# Refining a minibinder against a CopY family regulator

The target is a CopY family transcriptional regulator from Gemmatimonadota, or possibly one domain of it: MRLQDTVRLSAAGAGMLLGDLEHRVLEAAWSVGRPATARELHDRVARTHDVVYITTVTVANRLVEKGILRRAKQDDVYHYSATASREQFAEHASRHVVQRIVELGSTAVAASLVDVLAERDPEQLAELGRLVRRKLKERGSDDER

The starting design is a 91-residue minibinder: SGTLTREEFRRAYRRMPPEFRALARRYARRARASDDQDGVMERFQEDLVNLQDELGSPEMEEFIRRLAAFLDHNPDGEAQFTRMMIDVVLQ

The site on the target includes a loop, D50 to V52, and the helical residues that follow it, among them Y53, I54, V57, N61 and E65. Target R39 on another helix and R71 and Y78 on strands lie alongside. The binder faces this surface mainly with helices 3 and 4.

All structures and binding effects here are computed predictions, not experimental measurements. Each step mutates the baseline, meaning the best design so far, and is compared with it.

## Around target Y53 and I54

Step 1 is L48→K in binder helix 3, where the leucine only grazes target I54. The mutation is predicted to diminish binding sharply. The variant cannot be placed on the target with confidence, so its contacts are unknown. A charge may be poorly tolerated beside the nonpolar I54, or the leucine may support the binder's own fold.

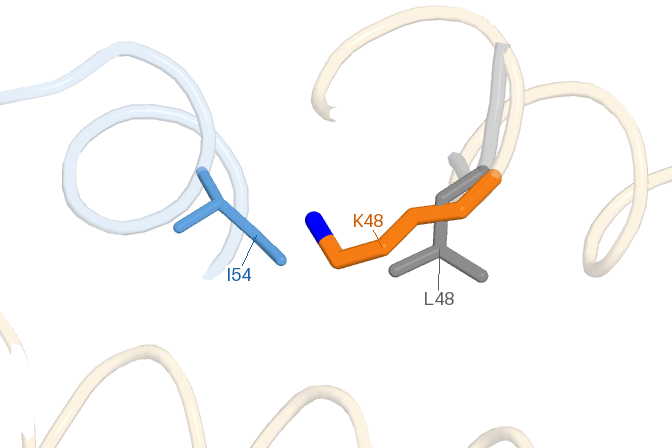
L48→K near target I54, with the variant overlaid on the baseline pose, the old side chain in gray, the new one in orange and the target in blue. Dashes in these pictures mark polar contacts in a single prediction; a bond that most other predictions lack is treated as absent in the text.

Step 2 combines V49→E + E78→D. Binder V49, in helix 3, rests against target Y53 and V57, while binder E78, in helix 5, meets target V52. Predicted binding is greatly diminished, and no reliable pose emerges. Putting a carboxylate in a hydrophobic contact is a plausible cause, but the two mutations are not tested separately.

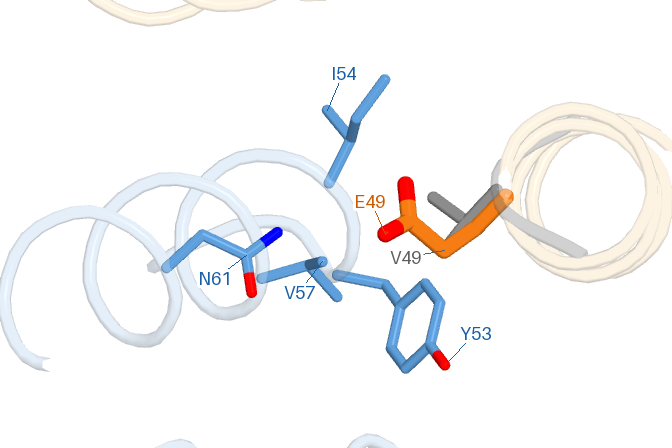
V49→E, overlaid on the baseline pose, with target Y53, I54, V57 and N61.

Step 3 is D53→E + L71→A. Binder D53, in helix 3, lies against target Y78, and binder L71, in helix 4, against target V52. The pair leaves predicted binding about the same, so the starting design remains the baseline. The glutamate keeps the contact with target Y78, while the alanine just brushes target V52 and T55. Both changes may be mild, or their effects may cancel.

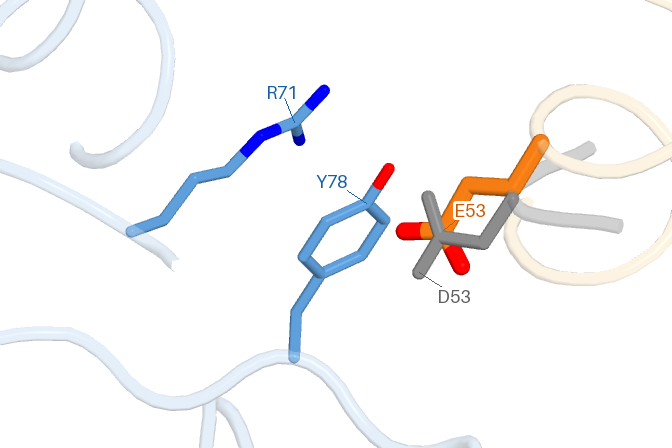
D53→E beside target R71 and Y78.

Step 4 makes Q45→M in helix 3. The glutamine touches target I54 and hydrogen-bonds to the backbone of target Y53 and I54. This is predicted to boost binding, and the variant becomes the baseline. Methionine lies against both of those residues, and the pose shifts. Binder E42 now touches target Y53, binder E46 trades its salt bridge with target R39 for a hydrogen bond to Y53, and binder V49 moves from target Y53 to I54. Binder D53 leaves target Y78. The gain may come from nonpolar packing, from the new seating, or from both.

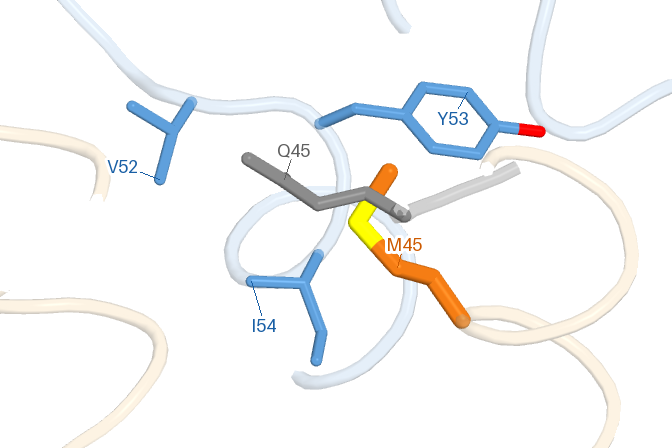
Q45→M with target V52, Y53 and I54.

Step 5 pairs M45→D + L48→W in helix 3. The methionine contacts target Y53 and I54, and the leucine is at the fringe of I54. Together the mutations are predicted to diminish binding severely, with no dependable pose to inspect. Aspartate may be costly to bury and tryptophan may be too bulky, but neither can be singled out.

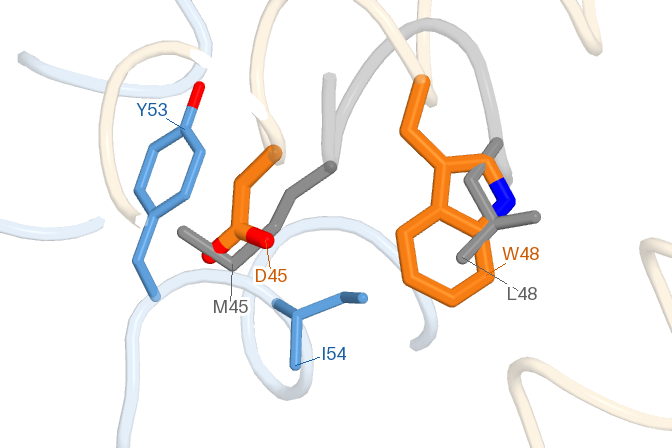
M45→D + L48→W near target Y53 and I54.

## From target R39 to the D50 loop

In step 6, E42→M replaces a helix 3 glutamate that forms a salt bridge with target R39 and leans on target Y53. Modelled binding is much diminished, and the position of the binder becomes uncertain. Methionine has a similar reach but no charge, which suggests that the pairing with arginine matters.

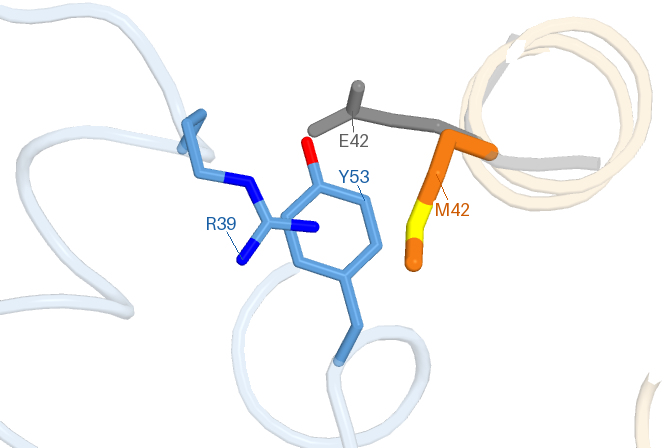
E42→M, overlaid on the baseline pose, with target R39 and Y53.

Step 7 is D53→S + D72→Q. Binder D53 at this point hydrogen-bonds to target N61, and binder D72, in helix 4, sits near another acid, target D50. The pair is predicted to boost binding, and both mutations join M45 in the baseline. The serine makes only light contact with target N61 and E65. The glutamine hydrogen-bonds to the side chain of target D50 and the backbone of D50 and V52, and also rests on V52. Exchanging charge repulsion for hydrogen bonds is a likely explanation, although the serine may contribute too.

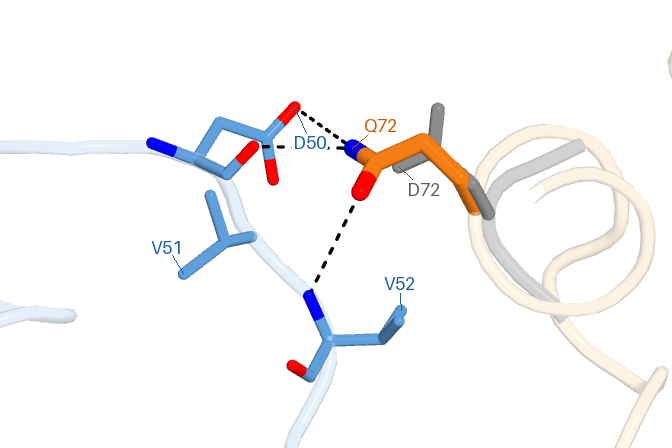
D72→Q beside target D50, V51 and V52.

Step 8 tests E46→Y in helix 3, where the glutamate both touches and hydrogen-bonds to target Y53. The change is predicted to diminish binding. The tyrosine reaches instead to target A38 and Y78 and bonds to the backbone of Y78. These new contacts apparently do not make up for leaving target Y53.

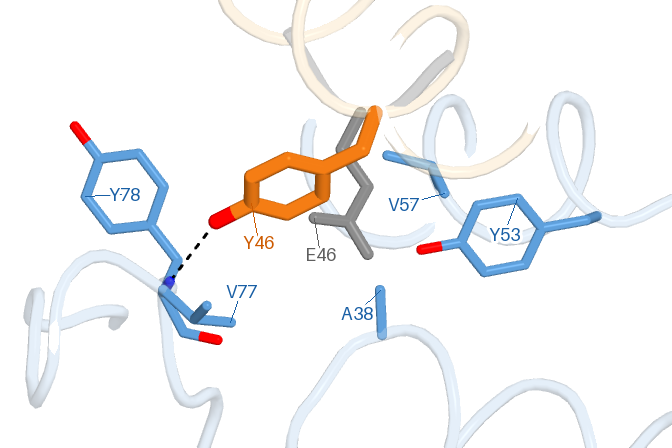
E46→Y among target A38, Y53, V57, V77 and Y78.

Step 9, R43→K, alters a helix 3 arginine that forms a salt bridge with target D76. Predicted binding is essentially unchanged, and the baseline keeps arginine. The lysine finds no consistent partner on the target, so this bridge seems to add little, as is common for ion pairs that compete with water.

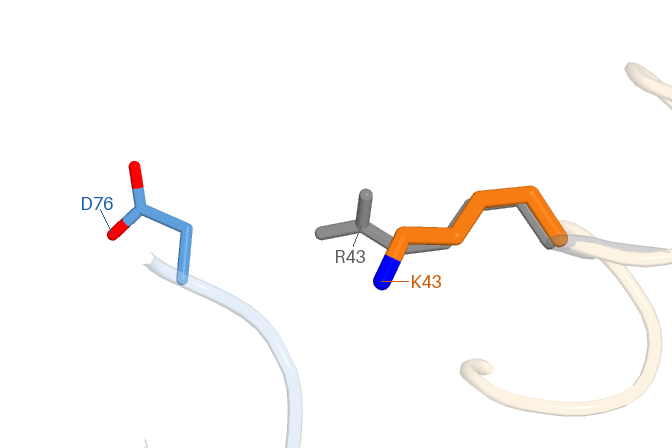
R43→K near target D76.

## Where helix 4 meets target I54

Step 10 is I64→L, at a binder residue that sits against target I54. Binding is predicted to diminish. Leucine touches the same residue, so the contacts alone do not explain the loss. The two side chains are equal in size but branch differently, and isoleucine may simply fit more closely.

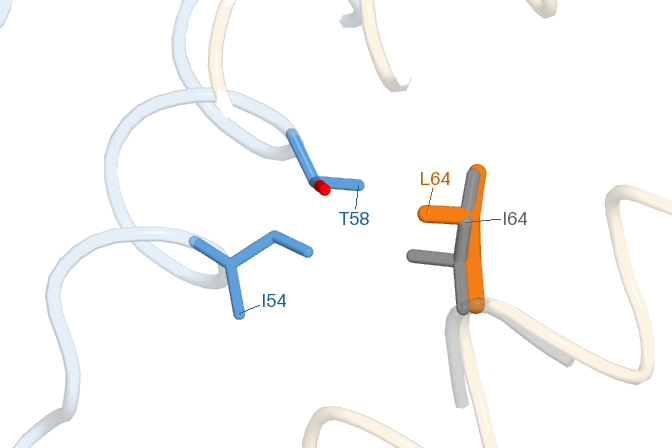
I64→L with target I54 and T58.

Step 11 makes A68→I, one helical turn along, where the alanine lightly touches target V52, I54 and T55. This is predicted to diminish binding by a large margin. The new isoleucine meets target I54, but binder I64 loses its own contact with that residue. The space probably suits a small side chain, and a larger one may wedge the surfaces apart.

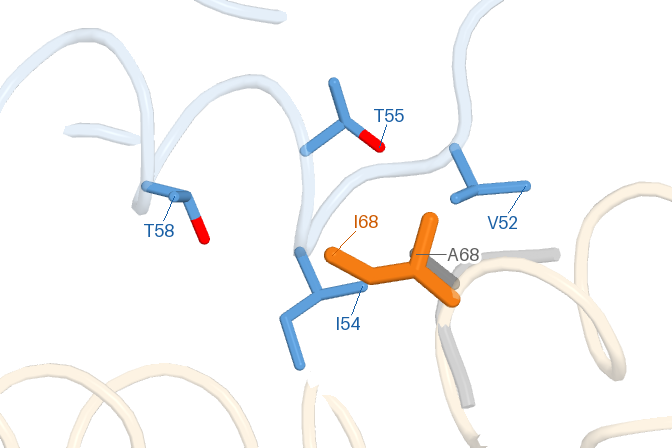
A68→I among target V52, I54, T55 and T58.

## Target E65 and the neighboring strands

Step 12 introduces G56→K in a binder loop, where the glycine has no stable contact with the target. Computed binding holds about level, and the mutation is not kept. The lysine does form a salt bridge with target E65. Its benefit may be offset by the cost of restraining a flexible side chain or of losing glycine's backbone freedom.

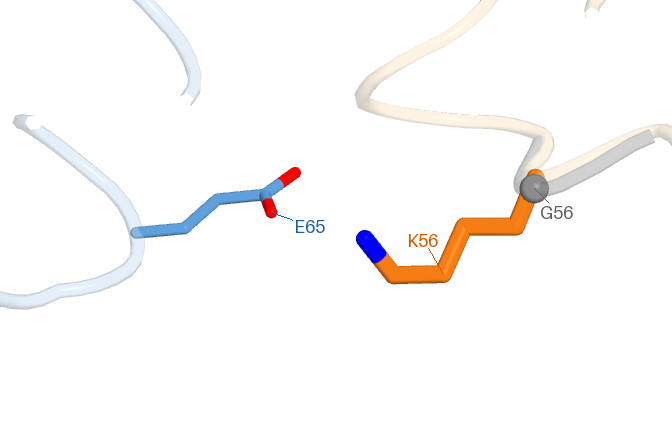
G56→K beside target E65.

Step 13 is N50→Y in binder helix 3. The asparagine hydrogen-bonds to target N61 and R71 and touches target Y78. There is little change in predicted binding, so asparagine stays. The tyrosine lies against target R71 and Y78 without those hydrogen bonds, and binder E46 gains a contact with target A38. This looks like an even trade of polar bonds for packing.

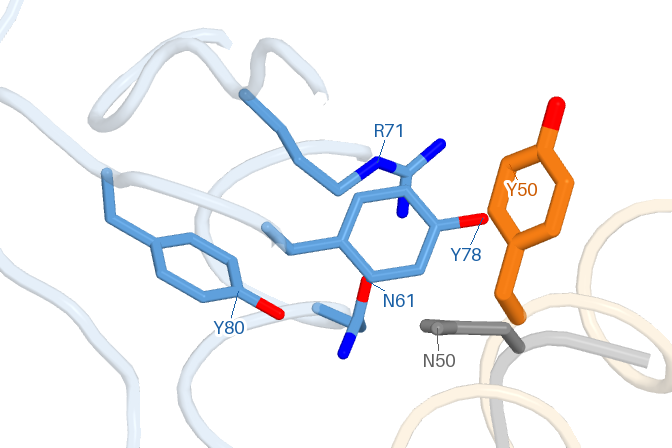
N50→Y with target N61, R71, Y78 and Y80.

## Target R39 and the V52 to I54 stretch

Step 14 applies E42→F to the binder glutamate that pairs with target R39 and touches target Y53. The mutation is predicted to diminish binding heavily. The binder adopts a different pose, with the phenylalanine against target V57, N61, R71 and Y78. Losing the charge pair while adding a large nonpolar ring may be what displaces it.

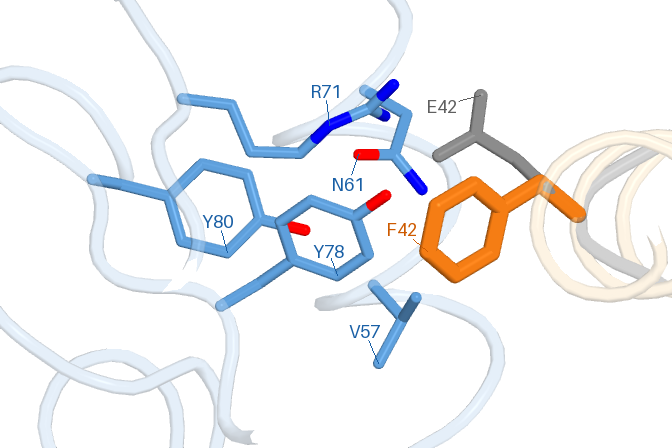
E42→F, with the baseline binder overlaid on the new pose, near target V57, N61, R71, Y78 and Y80.

Step 15 tries E42→I, starting from the same contacts with target R39 and Y53. Again, predicted binding is far weaker. Isoleucine still touches target Y53 but cannot form the salt bridge, and binder E46 no longer rests against Y53. Three differently shaped nonpolar residues have now fared badly at position 42, which points to the carboxylate as the important feature.

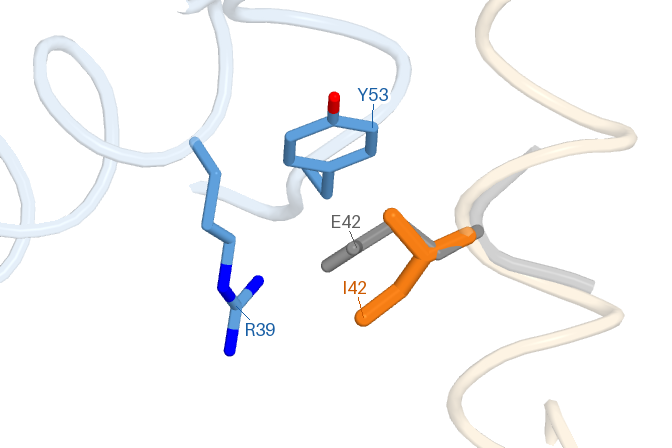
E42→I with target R39 and Y53.

Step 16 is L71→M in binder helix 4, where the leucine contacts target V52. The swap is predicted to diminish binding. Methionine keeps that contact, leaving no obvious structural cause. Since alanine is tolerated here in the paired mutation of step 3, the trouble may be methionine's length or flexibility more than a strict need for leucine.

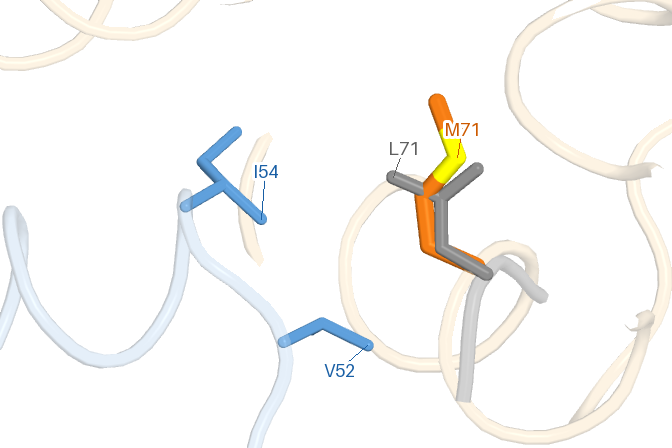
L71→M near target V52 and I54.

Step 17, M45→Q, restores the starting residue in helix 3, where the methionine now touches only target I54. The reversal is predicted to boost binding and becomes the baseline. Glutamine contacts target Y53 and I54 and hydrogen-bonds to the backbone of I54. The opposite mutation is favored in step 4, but the pose has shifted and binder S53 and Q72 have been added since the start. The preference at position 45 may therefore depend on its surroundings, which is a reason to retest earlier choices.

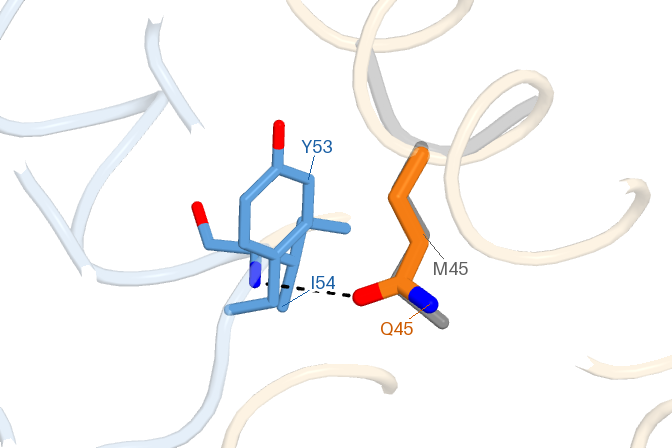
M45→Q with target Y53 and I54.

Step 18 makes E46→S, shortening the helix 3 glutamate that lies against target Y53 and hydrogen-bonds to it. Predicted binding stays much the same, and the baseline retains glutamate. Serine gives up the packing but preserves the hydrogen bond. Together with the tyrosine of step 8, which loses that bond, this suggests that a polar partner for target Y53 matters more here than charge or length.

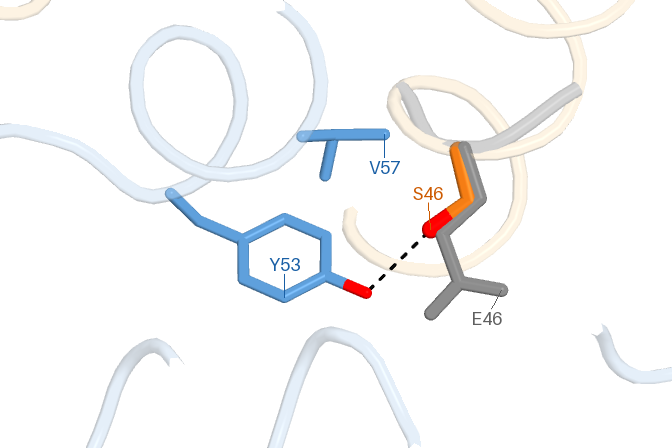
E46→S beside target Y53 and V57.

## The interface as a whole

The best design overall is the one from step 17: SGTLTREEFRRAYRRMPPEFRALARRYARRARASDDQDGVMERFQEDLVNLQSELGSPEMEEFIRRLAAFLQHNPDGEAQFTRMMIDVVLQ

It differs from the start only by D53→S + D72→Q, because position 45 has returned to glutamine. That pair is predicted to boost binding greatly over the starting design, and the interface is modelled with confidence.

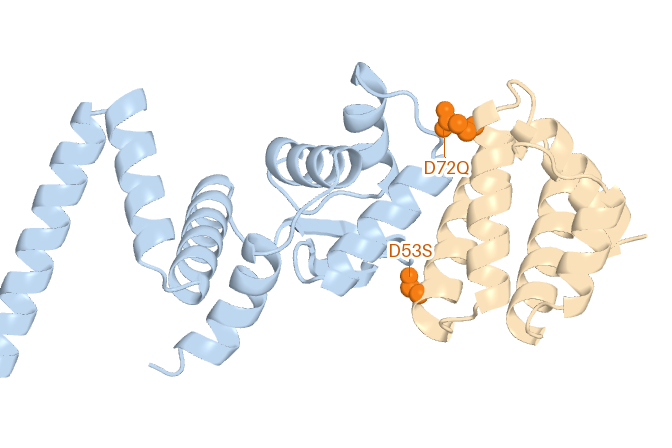
The whole final complex, with the target in pale blue, the binder in pale orange and the side chains that differ from the start as orange spheres.

The predictions favor a binder that covers target V52, Y53 and I54 closely and supplies matching polar groups around them. On binder helix 3, that means glutamate at 42 to pair with target R39, glutamine at 45 to reach the backbone of target I54 in the final setting, and a hydrogen-bonding residue such as glutamate or serine at 46 for target Y53. Binder L48 and V49 appear best left nonpolar, with V49 covering target I54, V57, T58 and N61. Binder N50 and S53 both hydrogen-bond to target N61 in the final model, though position 50 also accepts tyrosine.

On binder helix 4, the favored arrangement has I64 and L67 against target I54, a small residue at 68, L71 against target V52, and a neutral glutamine at 72 bonding to the target's D50 loop. The predictions argue against nonpolar residues at binder position 42, tyrosine at 46, lysine at 48, bulk at 68 and probably an acid at 72. Even conservative swaps at 64 and 71 carry a predicted cost, whereas salt bridges to target E65 and D76 appear to make little difference.